# Side-chain edits in a minibinder against a metallo-beta-lactamase domain protein

The starting design is a 73-residue minibinder that rests its third and fourth helices against the target, a bacterial metallo-beta-lactamase domain-containing protein.

Target sequence: MKSLHRPDLYGWSTFNPARNIDFNGVAWIRPDGNILIDPVALSNHDWNHLKSLGGVVWIVLTNSDHLRAAKEIADQTYAKIAAPAKEKECFPLFCDRWLADGDELVPGLKTIELKGSKTPGELALLLEETTLIVGDLVRAYQAGNLTILPDEKLLNREEAIASVRRLAELEKVEAVLVGDGWSVFRDGCDRLKELVATLE

Starting design: SRLLRRLLEKLDFSGFAPEARTIAIRAIERGVEGGMSHEEFRQAVLGSEDFTLKEQFSLIIKYRRTLEALAAQ

Structure prediction before any mutation:
């Protein structure tokens, strides 16, 4: 796994040739137990790296389209799974915790419910005020250029735009980690505001 | 079966386009009769061109509820 903008954050990726884009997983290393967010499959090298950092106690899934390698990792590590409360009835895995807007799984990991996205209850995760993790609603096909899901992939366009506006109000955000493509590690709030400016 | 038919009669399909309602009901019936898991049904419905995205998630939730109600009997 590769070090990100923080010494306690790691990322790794799987290339999707059909979409010509990387899918990204995130690991947050904590004294009280490590957390994976929307994990993609781990290579043997990445498994050994994760074990050397203390394993994993929680897997957080931002939406039901991002199961990825979560079940496989949970089966091997006995990590608990947390998922969006509003997706409980459509969620295809057993989950140990259902997260709602404003919940904190652990201190410093705040959940934000996104409305109108591709799935009924997608979460963004705000990690210690400055790092925003967005699974699907916000993505980047080019470095430094955040985009929203295309209209045909949205449950409700007006609600989705309002959700992105809410994220752009997070003035302390420096990094925007995306599930699909090129994460932003600096000036994240400005990149979100630029995205909002393109939406209306 | 009779139980399945009764459960389907209680489901609210008013959010579906009129032409999609019969297709949705038949999809649940075939899924149950074919022994489809919730995960298999979800994957099949999200691949279908018969439904809008909103209809797809409504149908996935209805299938979960139908499986749970059948298991409770």
């Amino acid at each position: 796994m590769k070090s990100l903008h923080r010494p306690d954050l790691y990322g790794w990726s799987t290339f999707n040739p059909a979409r010509n884009i990387d899918f990204n997983g995130v690991a947050w290393i904590r004294p009280d137990g490590n957390i994976l967010i929307d994990p993609v499959a781990l290579s043997n090298h990445d498994w050994n790296h994760l074990k050397s950092l203390g394993g994993v106690v929680w897997i957080v899934l931002t939406n039901s389209d991002h199961l990825r390698a979560a079940k496989e990792i949970a089966d091997q590590t006995y990590a608990k799974i947390a998922a969006p409360a509003k997706e409980k009835e459509c969620f295809p895995l057993f989950c140990d915790r259902w997260l709602a807007d404003g919940d904190e799984l652990v201190p410093g990991l705040k959940t934000i419910e996104l409305k109108g996205s591709k799935t009924p209850g997608e979460l963004a995760l705000l990690l210690e005020e400055t790092t925003l993790i967005v699974g699907d609603l916000v993505r980047a096909y080019q470095a430094g250029n955040l985009t929203i899901l295309p209209d045909e992939k949205l449950l409700n366009r007006e609600e989705a735009i309002a959700s992105v506006r809410r994220l752009a109000e997070l003035e302390k955000v420096e990094a925007v980690l995306v599930g699909d493509g090129w994460s932003v590690f600096r000036d994240g709030c400005d990149r979100l505001k630029e995205l909002v400016a393109t939406l209306e | 079966s009779r139980l399945l038919r009764r459960l389907l009669e209680k489901l609210d399909f008013s959010g579906f386009a009129p032409e999609a309602r019969t297709i949705a009901i038949r999809a649940i019936e075939r899924g149950v009769e074919g022994g489809m898991s919730h995960e298999e049904f979800r994957q099949a419905v999200l691949g279908s061109e018969d439904f809008t995205l909103k209809e797809q998630f409504s149908l996935i939730i209805k299938y979960r509820r139908t499986l749970e109600a059948l298991a409770a009997q």

Helix 3 of the binder meets the target's loop residues Ser64, Asp65, Cys90 and Pro92. Helix 4 lies across the target from Glu89, Cys90 and Phe91, past Thr119 and Pro120, to Lys153, Leu154 and Leu155. All structures and binding effects here are predicted by computation, not measured in a laboratory.

## Ile60Trp

Ile60, on binder helix 4, rests against the target's Cys90. What happens with tryptophan in its place?

Result: Predicted binding is greatly reduced, and the starting design remains the running best. The mutant cannot be placed reliably on the target, possibly because the bulky indole ring does not fit beside Cys90.

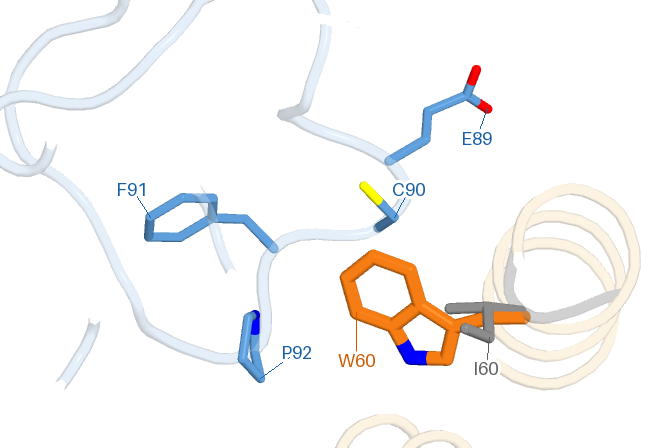
Ile60Trp is overlaid on the earlier pose, with the old side chain gray, the new one orange and target residues Glu89, Cys90, Phe91 and Pro92 blue. Throughout, dashed lines are the polar contacts of just the one model drawn; some don't hold up in repeat predictions, and the text doesn't count them.

## Phe57His

The binder's Phe57 sits against the target's Cys90, Thr119 and Pro120. How does a histidine ring compare?

Result: Predicted binding falls sharply, so phenylalanine stays. No dependable bound arrangement emerges. Histidine is smaller and more polar, and probably suits this largely nonpolar contact poorly.

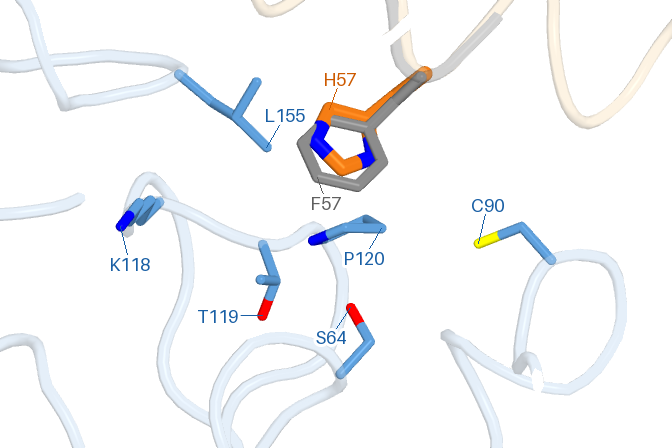
Phe57His is shown with target residues including Cys90, Thr119 and Pro120.

## Leu46Arg

Leu46, on binder helix 3, only grazes the target's Asp65. What does arginine do here?

Result: Predicted binding is improved, and this mutant becomes the running best. Arg46 forms a salt bridge with Asp65 and a hydrogen bond to the backbone of the target's Lys118. These gains apparently outweigh having the positive charge of Lys118 nearby.

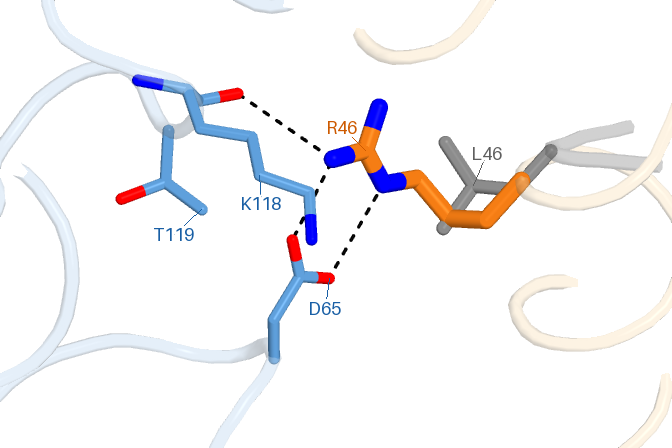
Leu46Arg is shown beside the target's Asp65, Lys118 and Thr119.

## Phe57Val

What follows when valine replaces the binder's Phe57, the ring that meets the target's Cys90, Thr119 and Pro120?

Result: The edit greatly reduces predicted binding and is dropped. The complex has no trustworthy pose. Valine is nonpolar but likely too short to span the patch, suggesting that hydrophobicity alone is not enough.

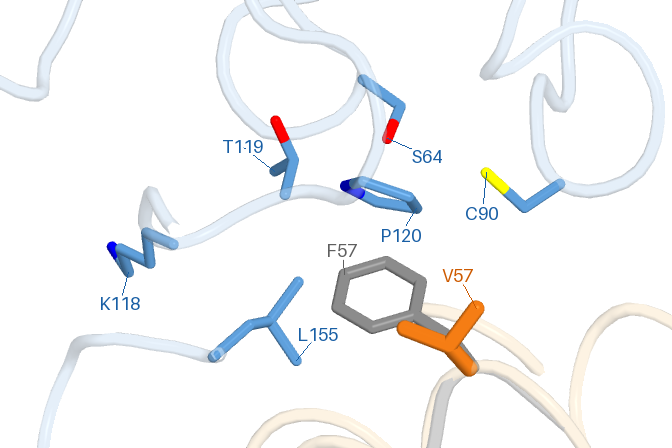
Phe57Val is laid onto the earlier pose, near the target's Cys90, Thr119 and Pro120.

## Leu53Ile

Leu53, on binder helix 4, lies against the target's Lys153 and Leu154. How does its isomer isoleucine fare?

Result: Predicted binding is essentially unchanged, and the running best keeps leucine. Ile53 still touches Lys153 and trades Leu154 for the neighboring Leu155, seemingly an even exchange of nonpolar contacts.

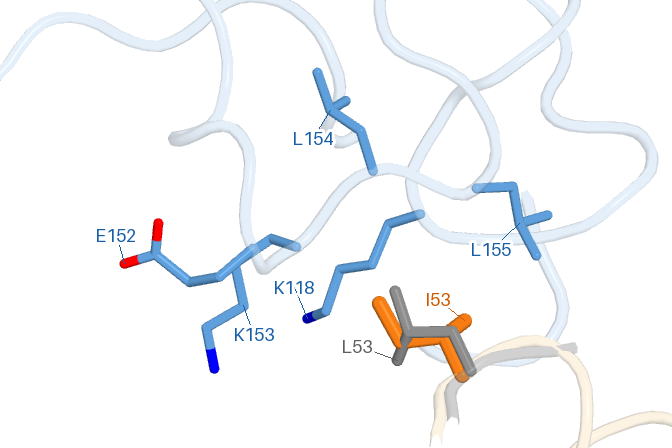
Leu53Ile appears with target residues including Lys153, Leu154 and Leu155.

## Lys54Ile

In the running best, Lys54 just brushes the target's Leu155. What is the effect of isoleucine?

Result: Predicted binding is reduced, so lysine is retained. Ile54 makes the same marginal contact, which leaves the loss unexplained by the interface.

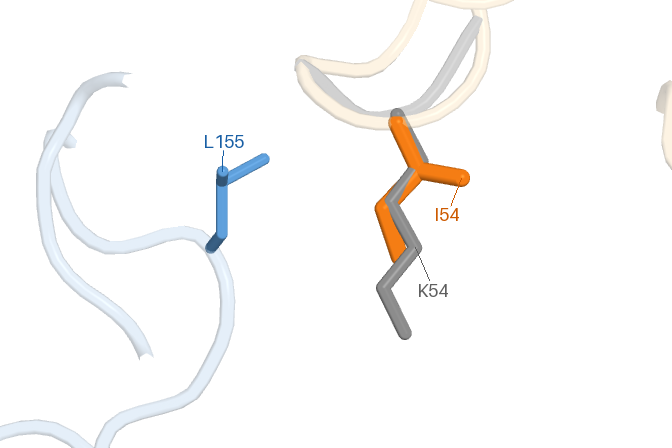
Lys54Ile is shown next to the target's Leu155.

## Arg42Asn

The binder's Arg42 forms a salt bridge with the target's Asp65, hydrogen-bonds to Ser64 and the Cys90 backbone, and leans on Pro92. What does asparagine change?

Result: Predicted binding stays about the same, and the edit is not carried forward. Asn42 keeps the Cys90 bond and the Pro92 contact, while the binder's Arg46 picks up hydrogen bonds to Ser64 and the Cys90 backbone. That neighbor may compensate for what position 42 gives up.

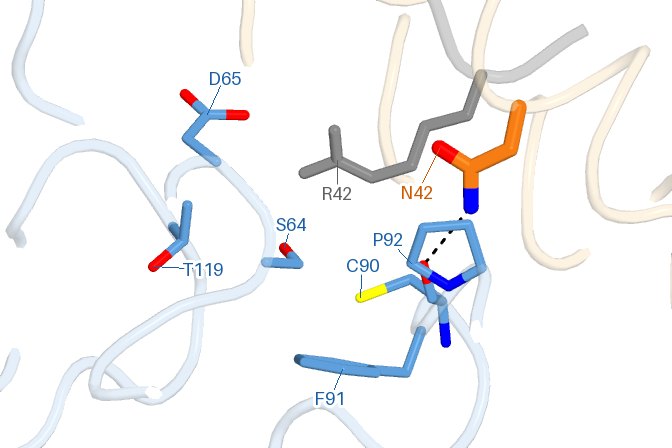
Arg42Asn is shown among target residues including Ser64, Asp65, Cys90 and Pro92.

## Arg46Asp

The binder's Arg46 pairs with the target's Asp65 and bonds to the Lys118 backbone. What happens when it becomes aspartate?

Result: There is a large reduction in predicted binding, and arginine stays. The mutant finds no reliable pose. A short acidic side chain cannot keep the salt bridge and probably repels Asp65.

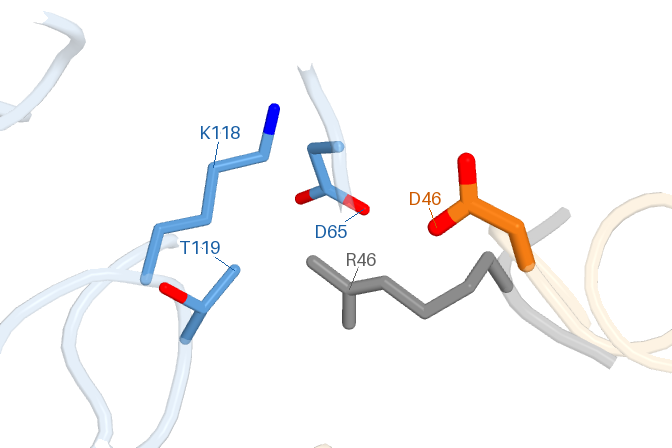
Arg46Asp is overlaid on the earlier pose beside the target's Asp65, Lys118 and Thr119.

## Lys54Trp

The binder's Lys54 makes only glancing contact with the target's Leu155. How does tryptophan fare there?

Result: Predicted binding is far weaker, leaving the running best as it is. The binder's placement becomes uncertain. Since isoleucine also does worse, this position may prefer a flexible polar or charged residue, though lysine's contacts do not show why.

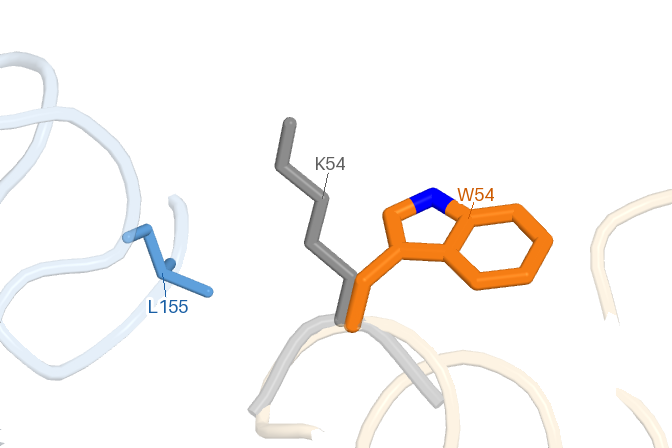
Lys54Trp is laid onto the earlier pose next to the target's Leu155.

## Ile60Met

What if methionine takes the place of the binder's Ile60, which touches the target's Cys90?

Result: The mutant shows reduced predicted binding and is set aside. Met60 makes no lasting contact with the target. Together with the tryptophan mutant, this suggests that compact, branched isoleucine fits Cys90 better than longer or bulkier side chains.

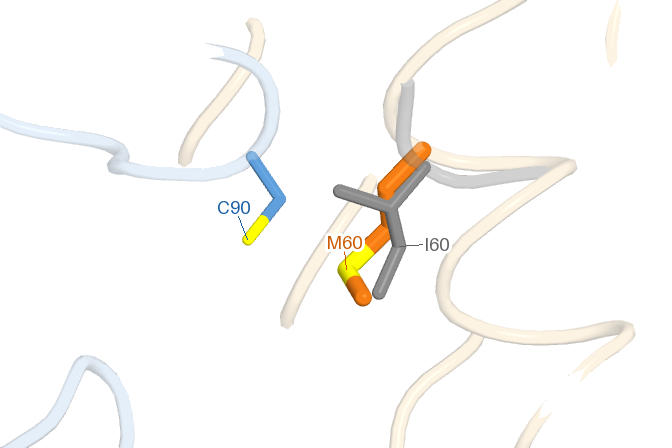
Ile60Met is shown with the target's Cys90.

## Arg42Tyr

The binder's Arg42 engages the target's Ser64, Asp65, Cys90 and Pro92. What does tyrosine do in that setting?

Result: Predicted binding is greatly improved, making this mutant, with Tyr42 and Arg46, the running best. Tyr42 hydrogen-bonds to the side chains and backbones of Ser64 and Asp65, and lies against Ser64 and Pro92. Its rigid ring probably holds the hydroxyl against the loop, more than repaying the lost salt bridge and Cys90 bond.

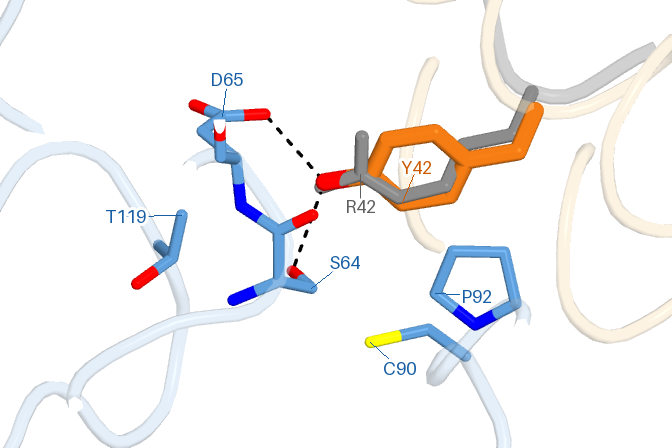
Arg42Tyr appears with target residues including Ser64, Asp65 and Pro92.

## Tyr42Gln

The binder's Tyr42 bonds to the target's Ser64 and Asp65 and touches Pro92. How does glutamine compare?

Result: Predicted binding drops steeply, so tyrosine is kept. Gln42 touches Pro92 and bonds to the target's Cys90 backbone, but loses Ser64 and Asp65. The binder's Arg46 also shifts its hydrogen bonding from Lys118 to Ser64 and Cys90. This resembles the asparagine arrangement, which seems able to substitute for arginine but not for tyrosine.

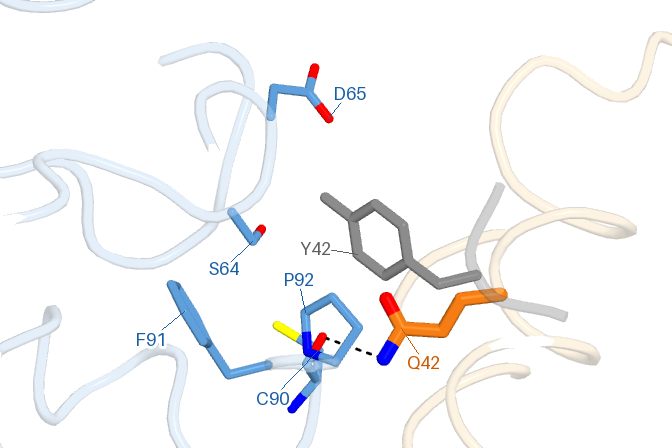
Tyr42Gln is shown with target residues including Ser64, Asp65, Cys90 and Pro92.

## Ile61Ala

Ile61, on binder helix 4, contacts the target's Glu89 and Cys90. What follows from changing it to alanine?

Result: This edit reduces predicted binding and is not kept. Ala61 reaches Glu89 but not Cys90, and the binder's Arg46 loses its bond to the target's Lys118 backbone. Less nonpolar cover around Cys90 is a plausible cause.

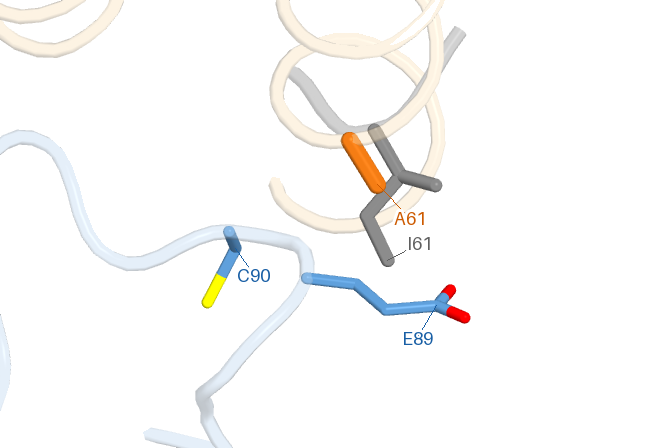
Ile61Ala is shown beside the target's Glu89 and Cys90.

## Arg46Tyr

The binder's Arg46 links the target's Asp65 and the Lys118 backbone. What is the effect of tyrosine at this position?

Result: Predicted binding is strongly reduced, and the running best retains arginine. Tyr46 touches both residues and hydrogen-bonds to Asp65, but the salt bridge is gone, and the binder's Tyr42 loses its own bonds to Asp65. The positive charge probably matters, and the added ring may disturb its neighbor.

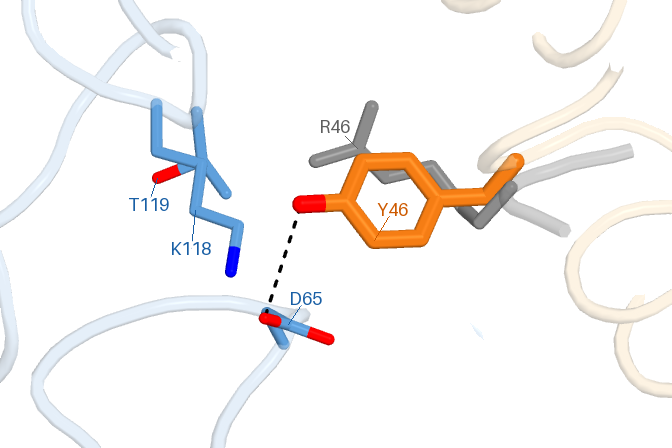
Arg46Tyr appears with the target's Asp65, Lys118 and Thr119.

## His38Met

His38, on binder helix 3, sits against the target's Cys90. What happens with methionine?

Result: Predicted binding improves, and Met38 joins Tyr42 and Arg46 in the running best. Met38 settles against the target's Pro92. The binder's Glu39 moves from Pro92 to the target's Leu67, and the binder's Arg64 gains a hydrogen bond to the Phe91 backbone. A flexible nonpolar side chain likely suits the proline ring, though the accompanying shifts may contribute.

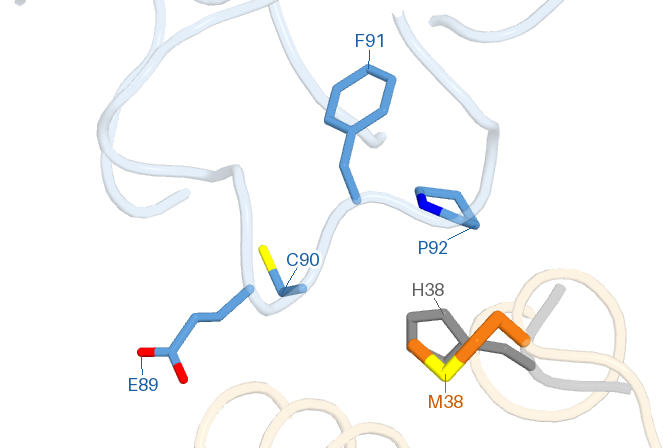
His38Met is shown with the target's Glu89, Cys90, Phe91 and Pro92.

## Tyr42Ser

The binder's Tyr42 spans the target's Pro92, Ser64 and Asp65. How does serine, which also carries a hydroxyl, fare?

Result: Predicted binding is reduced, so tyrosine remains. Ser42 keeps only the Pro92 contact. Its hydroxyl presumably lies too close to the helix to reach Ser64 and Asp65.

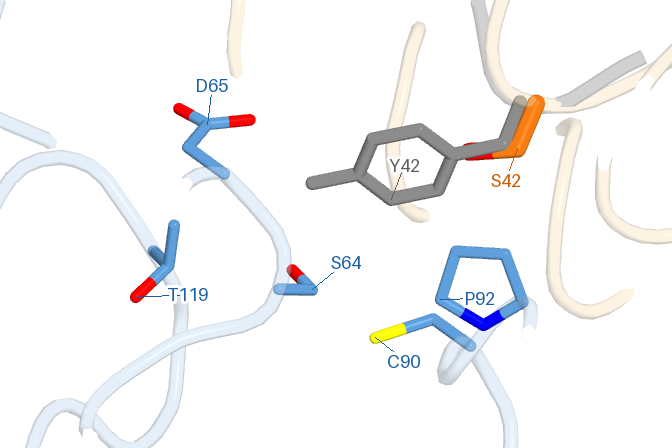
Tyr42Ser is shown among target residues including Ser64, Asp65 and Pro92.

## Arg46Glu

What does glutamate do in place of the binder's Arg46, the partner of the target's Asp65 and Lys118 backbone?

Result: A large loss of predicted binding follows, and the edit is discarded. Glu46 puts a negative charge near Asp65, while the binder's Tyr42 loses its bonds to Asp65 and the Ser64 backbone. As with aspartate, repulsion is the likely reason.

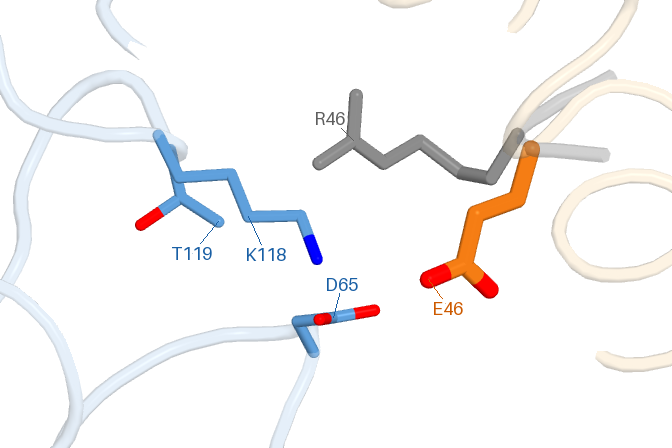
Arg46Glu is shown beside the target's Asp65, Lys118 and Thr119.

## Gln43Lys

Gln43, on binder helix 3, has no consistent contact with the target. What happens when it becomes lysine?

Result: Predicted binding is effectively unchanged, and glutamine stays. Lys43 does not engage the target steadily either, which probably explains why the added charge matters little.

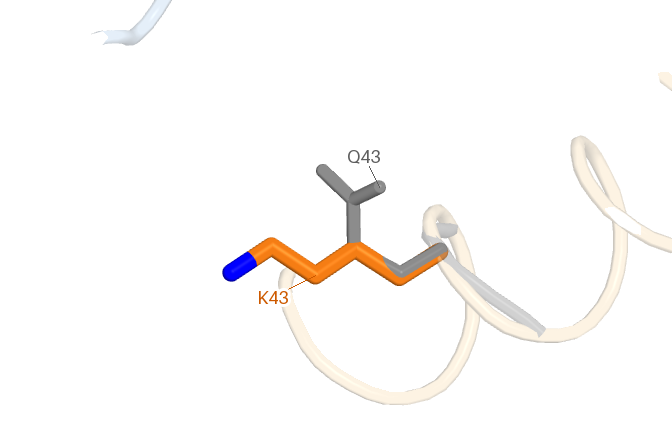
Gln43Lys is shown with no target residue near enough to draw.

## What this target wants from a binder

The best design overall carries His38Met, Arg42Tyr and Leu46Arg, and its predicted binding is greatly improved over the start, with a confidently modelled interface.

Final design: SRLLRRLLEKLDFSGFAPEARTIAIRAIERGVEGGMSMEEFYQAVRGSEDFTLKEQFSLIIKYRRTLEALAAQ

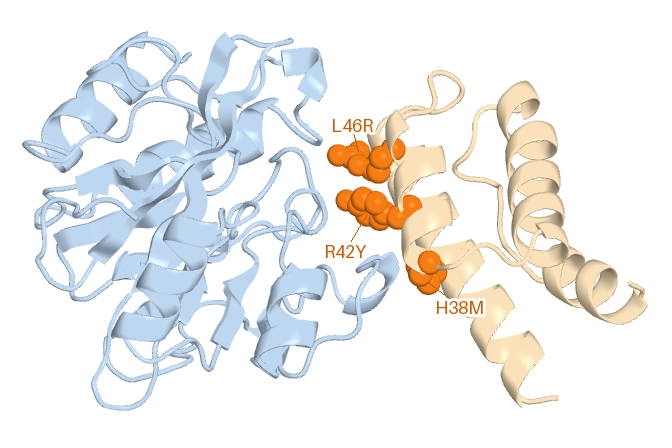
The whole final complex shows the target in pale blue and the binder in pale orange, with the side chains that differ from the start as orange spheres.

On binder helix 3, the predictions favor tyrosine at 42 and arginine at 46, which together supply hydrogen bonds and a complementary charge to the target's Ser64–Asp65 loop. They also favor methionine at 38, against the target's Pro92.

On helix 4, they favor well-fitted nonpolar side chains around the target's Cys90: phenylalanine at 57, which also covers Thr119, Pro120 and Leu155, and isoleucine at 60 and 61. The binder's Arg64 bonds to the backbones of the target's Glu89 and Phe91, and its Arg65 forms a salt bridge with Glu89, although no mutant tests either arginine. Position 53 accepts leucine or isoleucine, and 43 accepts glutamine or lysine.

The predictions argue against acidic residues or tyrosine at 46, glutamine or serine in place of Tyr42, smaller side chains at 57 or 61, tryptophan or methionine at 60, and isoleucine or tryptophan in place of Lys54.